How can a small helical protein cover greasy side chains that lie among charged ones? That is the problem posed by this site on a TF-B3 domain-containing protein from Chenopodium quinoa, where strands and loops mix hydrophobic, acidic and basic residues.

Target sequence: MELIFTKRLTQTDAETRLSWPTKHMNLLRCSSIDLNRSPNRNDEKLEFKVYDIEGRNAWSLTCTTRRTSKFLKPVISGGWTRFIKDNGLCKNDEIAFYKNMDPASYIDKPFFIGVISKAPQG

Starting binder, a 63-residue minibinder: MPPPTPKEMRQVKALVRATIYIRRRMKRNGATPLQLALVAMHEKELAKYISREQYEALLAELQ

Computed backbone of the complex, before any changes:
């Protein structure tokens, strides 16, 4: 197992989509299904599965480049809002993303995610 | 071993919070091999920055 990053969620992360650190895009490309539906492949669109830390529940997430920005910024969508709802997540809650490095299992369960703190609800 | 920088201390505290969260779920639902591996990986990483005594103090503080 390897920790990719922890993040305290912004309002946008909790409402719509998670900003993915650009420096960790290689980890997604190695373990994701390319969903490029454009004939010219103008956008990168990757699908990957993430499991909870018990390995029981899973969400299918999509990583895309946000095209309204002058520089490319990867964002996570798809089942992300379902994950937020399923875990009752809000702004300032904290998550951890993990990469499975176990050769016996990383193909089936490449990523794990945990909720590591809940911000006080005021 | 030099003390952690402020940036490193934020990461240390995030790893301690992550460990507390995982242990709570293990207590509630029983430990899985995945959860045990995650705790072990966190503790190995933490040992690069803090002593065992400092780790135990943070566990108590951040509960």
């Amino acid at each position: 197992m390897e920790l990719i990053f922890t993040k305290r969620l912004t309002q946008t992360d909790a409402e719509t989509r998670l900003s993915w650190p650009t420096k960790h895009m290689n980890l997604l490309r190695c373990s994701s299904i390319d969903l490029n539906r454009s004939p010219n492949r103008n956008d990168e669109k990757l699908e990957f599965k993430v499991y909870d830390i018990e390995g029981r529940n899973a969400w299918s997430l999509t990583c895309t480049t946000r095209r309204t920005s002058k520089f490319l910024k990867p964002v996570i969508s798809g089942g992300w809002t379902r994950f937020i709802k399923d875990n009752g997540l809000c702004k300032n809650d904290e998550i951890a993303f993990y990469k499975n490095m176990d050769p016996a299992s990383y193909i089936d369960k490449p990523f794990f995610i945990g909720v590591i703190s809940k911000a006080p609800q005021g | 071993m030099p003390p952690p920088t402020p940036k490193e201390m934020r990461q240390v505290k995030a790893l301690v919070r992550a460990t507390i969260y995982i242990r709570r779920r293990m207590k509630r639902n029983g430990a899985t091999p995945l959860q045990l591996a995650l705790v072990a990986m966190h503790e190995k990483e933490l040992a690069k920055y803090i002593s065992r005594e400092q780790y135990e103090a943070l566990l108590a503080e951040l509960q």

All structures here are computed, and each mutation's effect is inferred from a prediction of the interface rather than measured.

## Round 1: A31P and L34I

What happens with A31P, in a binder loop with no steady target contact, plus L34I, where the second helix meets target M1, I53, E54 and F112?

The result is a better predicted binder and becomes the current lead. I34 keeps I53 and F112, while P31 makes no steady contact. Proline may stiffen the loop, or isoleucine may fit better; the contacts do not settle it.

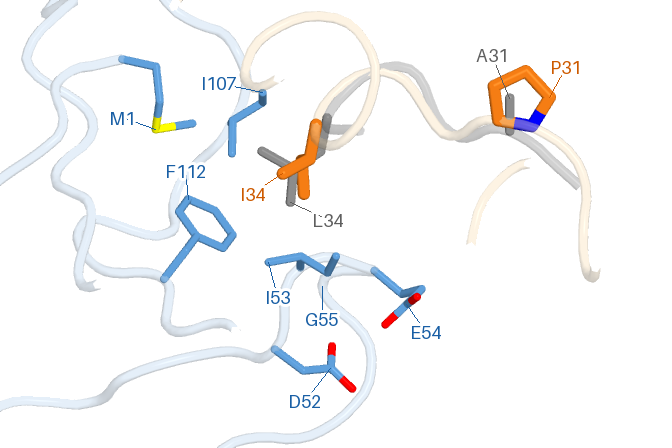
L34I and A31P with target I53 and F112; old side chains are gray, new ones orange and target residues blue. These views use one predicted model apiece and draw its polar contacts as dashes; the text follows the consensus of the predictions, so the two can differ.

## Round 2: Q35P and H42D

Q35 and H42 in the second helix hydrogen-bond to target E54 and Y98, respectively. What do Q35P and H42D do?

They are expected to reduce affinity sharply. No reliable binding arrangement emerges. Proline may distort the helix, and aspartate is a poor substitute for a ring lying against tyrosine.

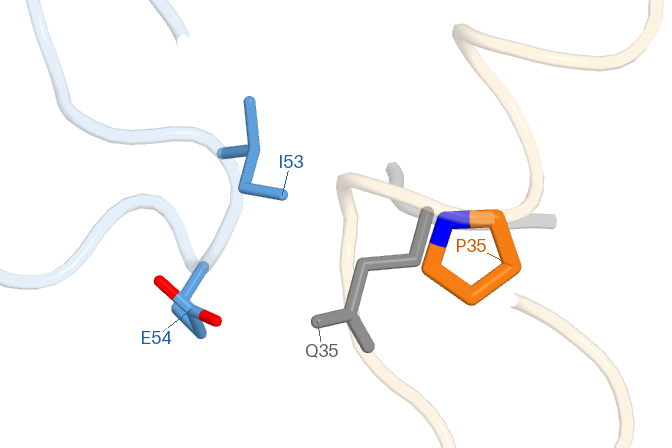
Q35P laid onto the earlier pose, with target I53 and E54.

## Round 3: A18L and I34K

How does the binder take A18L, where its first helix meets target I116, together with I34K, beside target I53 and F112?

It becomes a far poorer predicted binder, with no dependable placement. Leucine may crowd a tight spot, or lysine may bring charge into a greasy one.

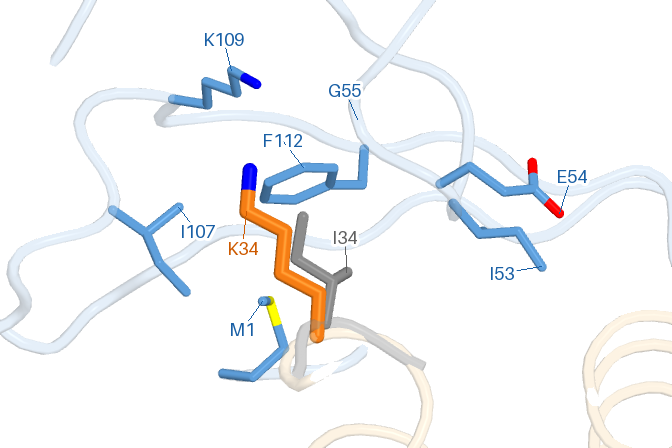
I34K laid onto the earlier pose, with target I53, I107 and F112.

## Round 4: Y21F and I22N

In the first helix, Y21 lies against target I53, V115 and I116, and I22 against I53. What follows from Y21F with I22N?

Expected affinity drops steeply, and the docking is uncertain. Asparagine removes hydrophobic cover from I53, a plausible cause, though this pair cannot separate the mutations.

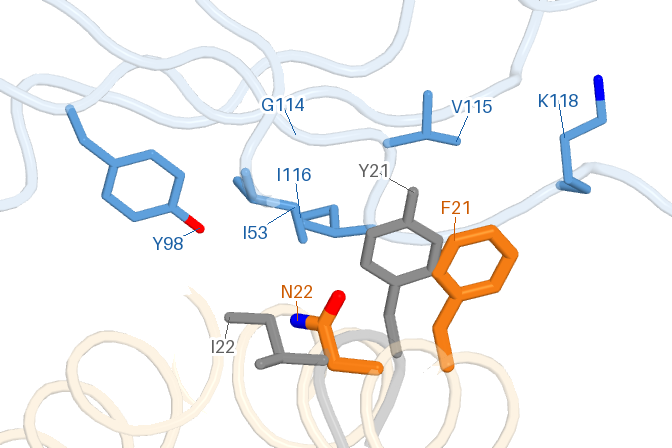
Y21F and I22N with target I53, V115 and I116.

## Round 5: R25Q and L38N

Binder R25 forms a salt bridge with target E54, and L38 nestles among target M1, I53 and Y98. How do R25Q and L38N fare?

This is a much poorer predicted binder, without a trustworthy pose. Losing the charge pair, making a hydrophobic contact polar, or both could be responsible.

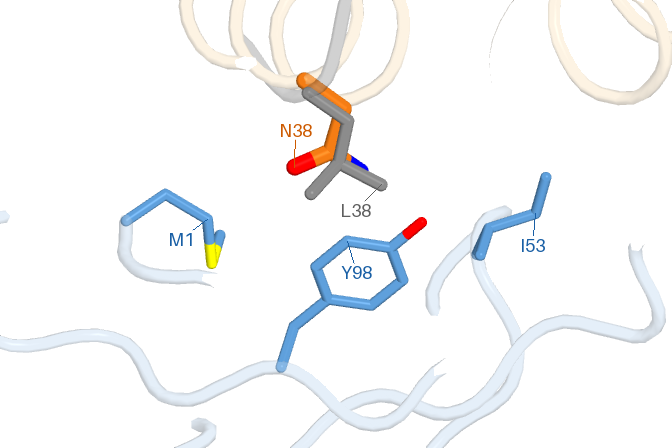
L38N laid onto the earlier pose, with target M1, I53 and Y98.

## Round 6: P33K and L38E

What about P33K, where the binder grazes target Y106, with L38E, facing target M1, I53 and Y98?

The pair is expected to reduce affinity greatly. The complex is too uncertain to read, but burying glutamate among those side chains would probably be costly.

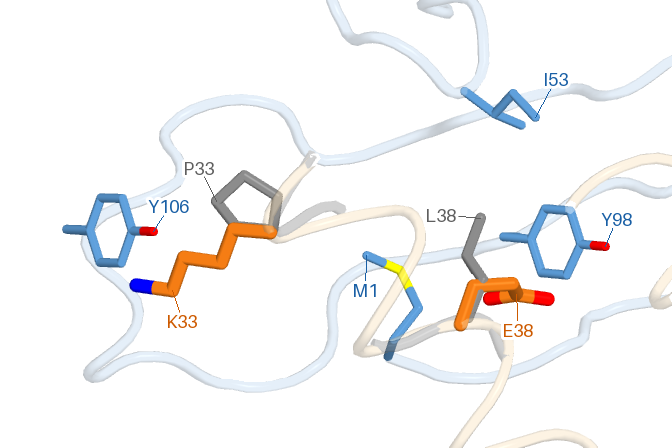
L38E and P33K laid onto the earlier pose, with target M1, I53, Y98 and Y106.

## Round 7: A18V and Q35N

A18 sits against target I116, while Q35 touches target I53 and hydrogen-bonds to E54. What comes of A18V and Q35N?

A far poorer predicted binder results, with no convincing fit. Both enlargements of A18 accompany large losses, suggesting little room there, although neither is tested alone.

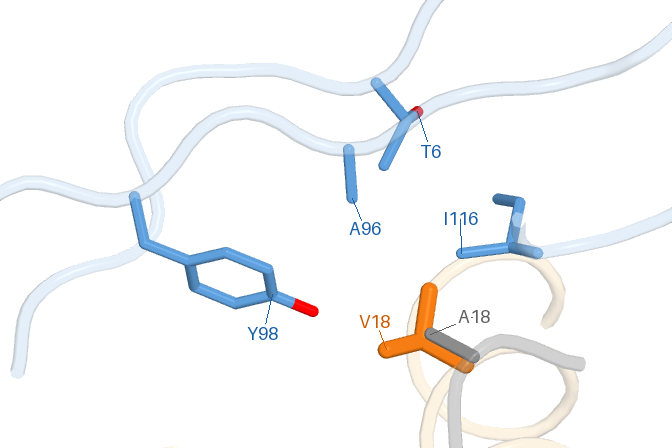
A18V with target T6, A96, Y98 and I116.

## Round 8: Y21F and Q35S

What if Y21F, over target I53, V115 and I116, is paired with Q35S, at target I53 and E54?

Together they are expected to enhance affinity, and both join the current lead. F21 adds target G114, S35 makes a backbone-to-backbone hydrogen bond with I53, and binder T32 meets E54. The smaller serine may let the chains approach more closely. Since F21 is tolerated here, I22N is the likelier culprit in round 4.

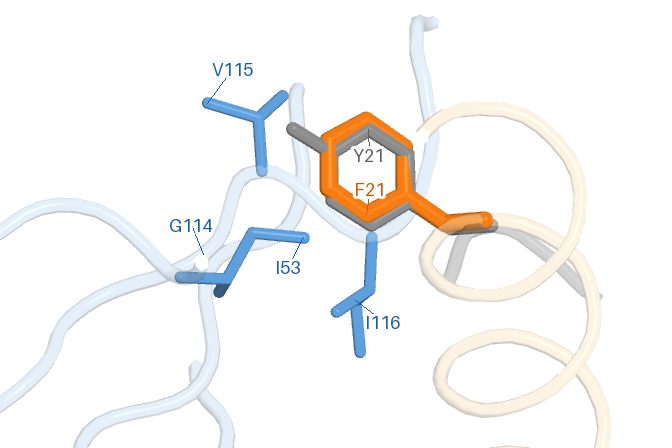
Y21F with target I53, G114, V115 and I116.

## Round 9: F21H and L38M

F21 covers target I53 and G114 through I116; L38 contacts target M1, I53 and Y98. Do F21H and L38M matter?

Predicted affinity is about the same, so the current lead stays. H21 hydrogen-bonds to the V115 backbone and M38 also reaches target F112. Binder N29 gains a hydrogen bond to E54, but T32, P33 and I34 lose contacts. Gains and losses may cancel.

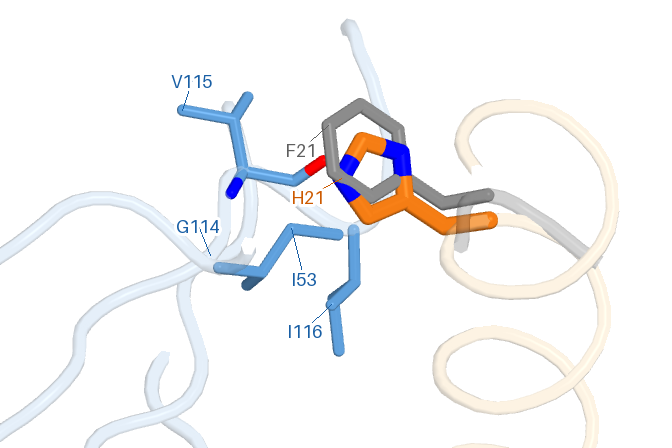
F21H with target I53, G114, V115 and I116.

## Round 10: N29D and H42F

Binder N29 brushes target E54 and R56, and H42 both rests on and hydrogen-bonds to target Y98. What is the effect of N29D with H42F?

The variant is a much poorer predicted binder and finds no reliable pose. Aspartate may repel E54, while phenylalanine keeps a ring but cannot supply histidine's hydrogen bond.

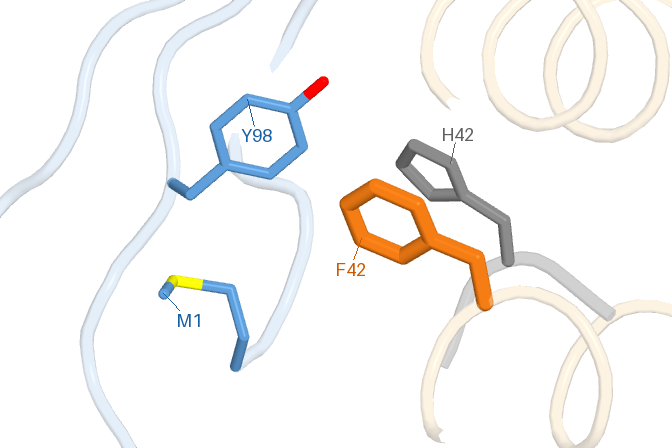
H42F with target M1 and Y98.

## Round 11: F21Y and R25G

F21 spans target I53 and G114 through I116, while R25 touches I53 and pairs with target E54. Where do F21Y and R25G lead?

They are expected to reduce affinity. Y21 loses G114, G25 only skims E54, and T32 and P33 lose contacts, though N29 gains a hydrogen bond to E54. The missing salt bridge and glycine's weak helix preference may both contribute.

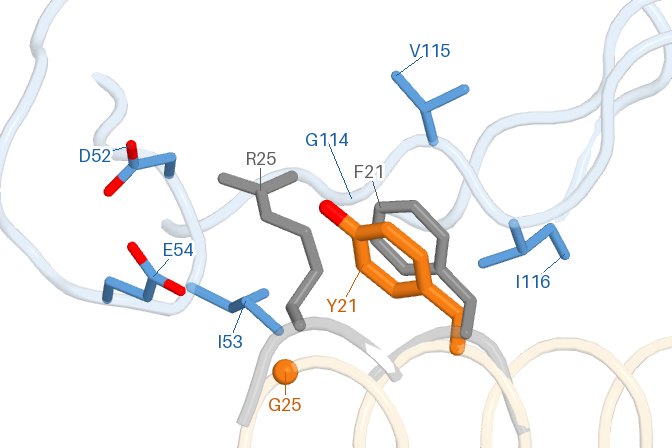
F21Y and R25G with target I53, E54, V115 and I116.

## Round 12: R25Q and L38P

How does R25Q, at the salt bridge to target E54, combine with L38P, amid target M1, I53 and Y98?

Expected affinity falls a long way, and the binder's position is unresolved. Proline probably disrupts the second helix, so the separate cost of R25Q remains unknown.

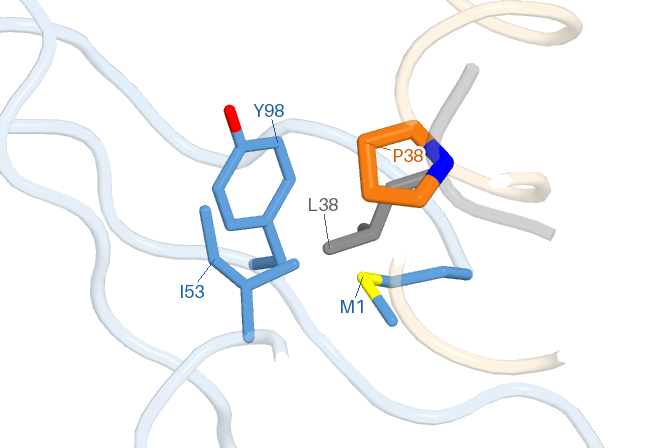
L38P laid onto the earlier pose, with target M1, I53 and Y98.

## Round 13: A14K and P33E

A14 in the first helix lies just within reach of target T6, E94 and I116, and P33 leans on target Y106. What do A14K and P33E bring?

They give a better predicted binder, now the current lead. K14 hydrogen-bonds to T6, lies along I116 and forms a salt bridge with E94; E33 meets target I107. Binder R17 loses its own bridge to E94, but also its unfavorable closeness to target R8. N29 and T32 gain hydrogen bonds in the target's E54 loop. Lysine's long chain and charged tip seem well matched here, though E33 may share the credit.

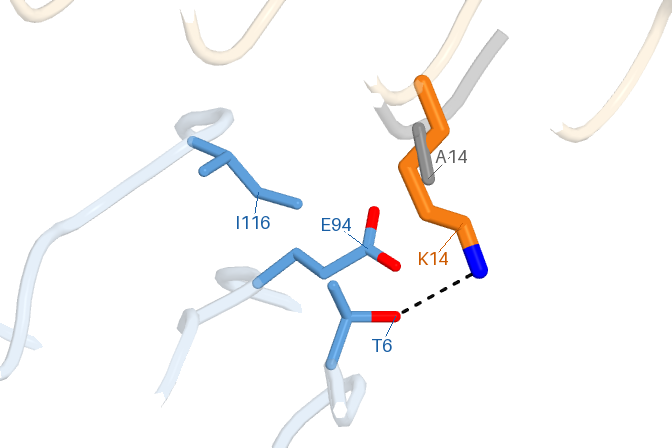
A14K with target T6, E94 and I116.

## Round 14: F21R

F21 now rests on target V115 and I116. What does F21R do by itself?

It is expected to reduce affinity severely, leaving no credible docking. Phenylalanine, tyrosine and histidine all appear in workable complexes, so this spot probably prefers a ring to a long, charged chain, especially near target K118.

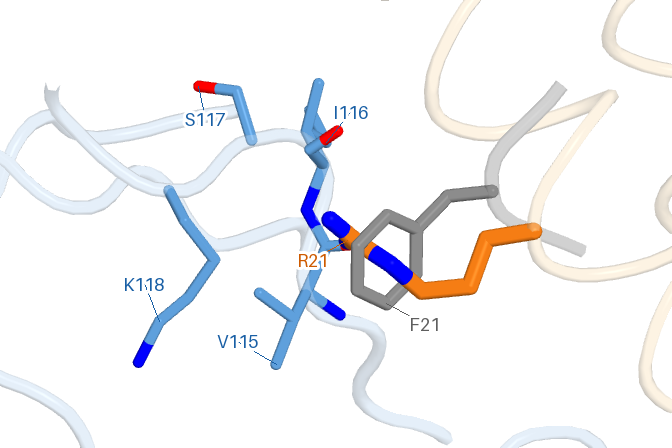
F21R with target V115, I116 and K118.

## Round 15: S35W and L38K

S35 shares a backbone hydrogen bond with target I53, and L38 contacts target M1, I53 and Y98. What happens with S35W and L38K?

The design is a far poorer predicted binder, with no settled pose. Tryptophan may obstruct the close backbone approach, and lysine puts charge into a hydrophobic patch.

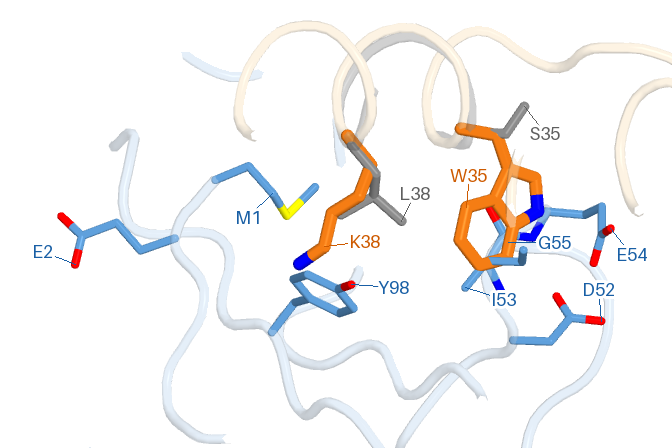
L38K and S35W laid onto the earlier pose, with target M1, I53, E54 and Y98.

## Round 16: T19V

T19 in the first helix has no steady contact with the target. What does T19V change?

It is expected to enhance affinity and is kept. V19 makes no steady contact either, though binder N29 now nestles against target E54. The contacts explain little; replacing a hydroxyl with a methyl may improve the binder's own packing.

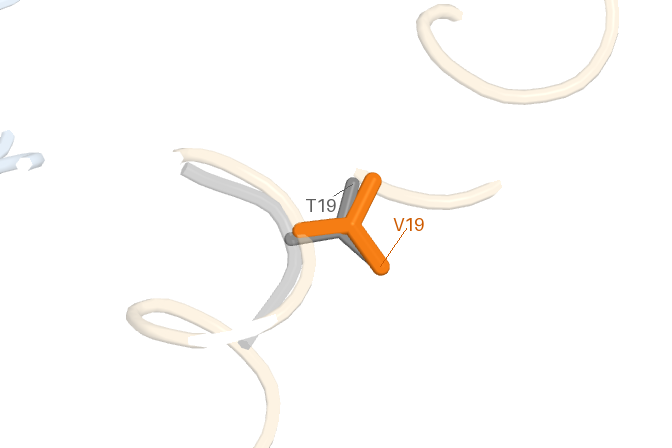
T19V, with no target residue close enough to draw.

## What the target wants

The best design overall carries A14K, T19V, Y21F, A31P, P33E, L34I and Q35S. It is a far better predicted binder than the start, with a confidently modelled interface.

Final sequence: MPPPTPKEMRQVKKLVRAVIFIRRRMKRNGPTEISLALVAMHEKELAKYISREQYEALLAELQ

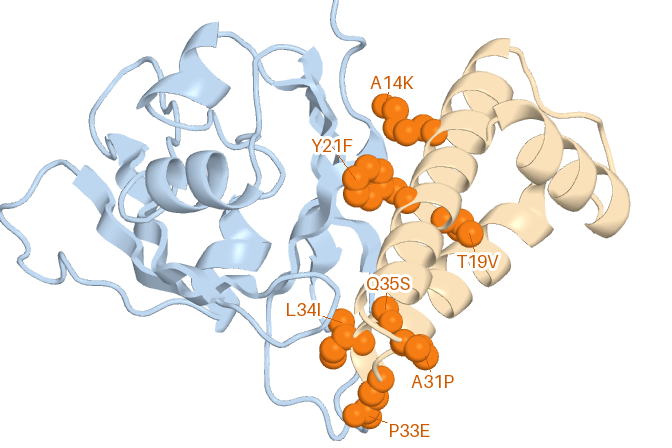
The final complex, with the target pale blue, the binder pale orange and side chains changed from the start as orange spheres.

The predictions favor hydrophobic cover for target M1, L3, I53, Y98 and F112, supplied by binder I22, I34, L38 and M41, with methionine apparently tolerated at 38. Over target V115 and I116, they favor a ring at binder position 21 and a small alanine at 18.

Around that core, they favor polar partners: binder K14 for target T6 and E94, R25 and N29 for target E54, and H42 for target Y98. A small S35 suits the backbone bond to target I53.

They disfavor arginine at binder position 21. With less certainty, because these mutations come in pairs, they also argue against polar or charged residues at 22, 34 and 38, extra bulk at 18 or 35, proline at 35 or 38, acid at 29, and losing R25 or H42.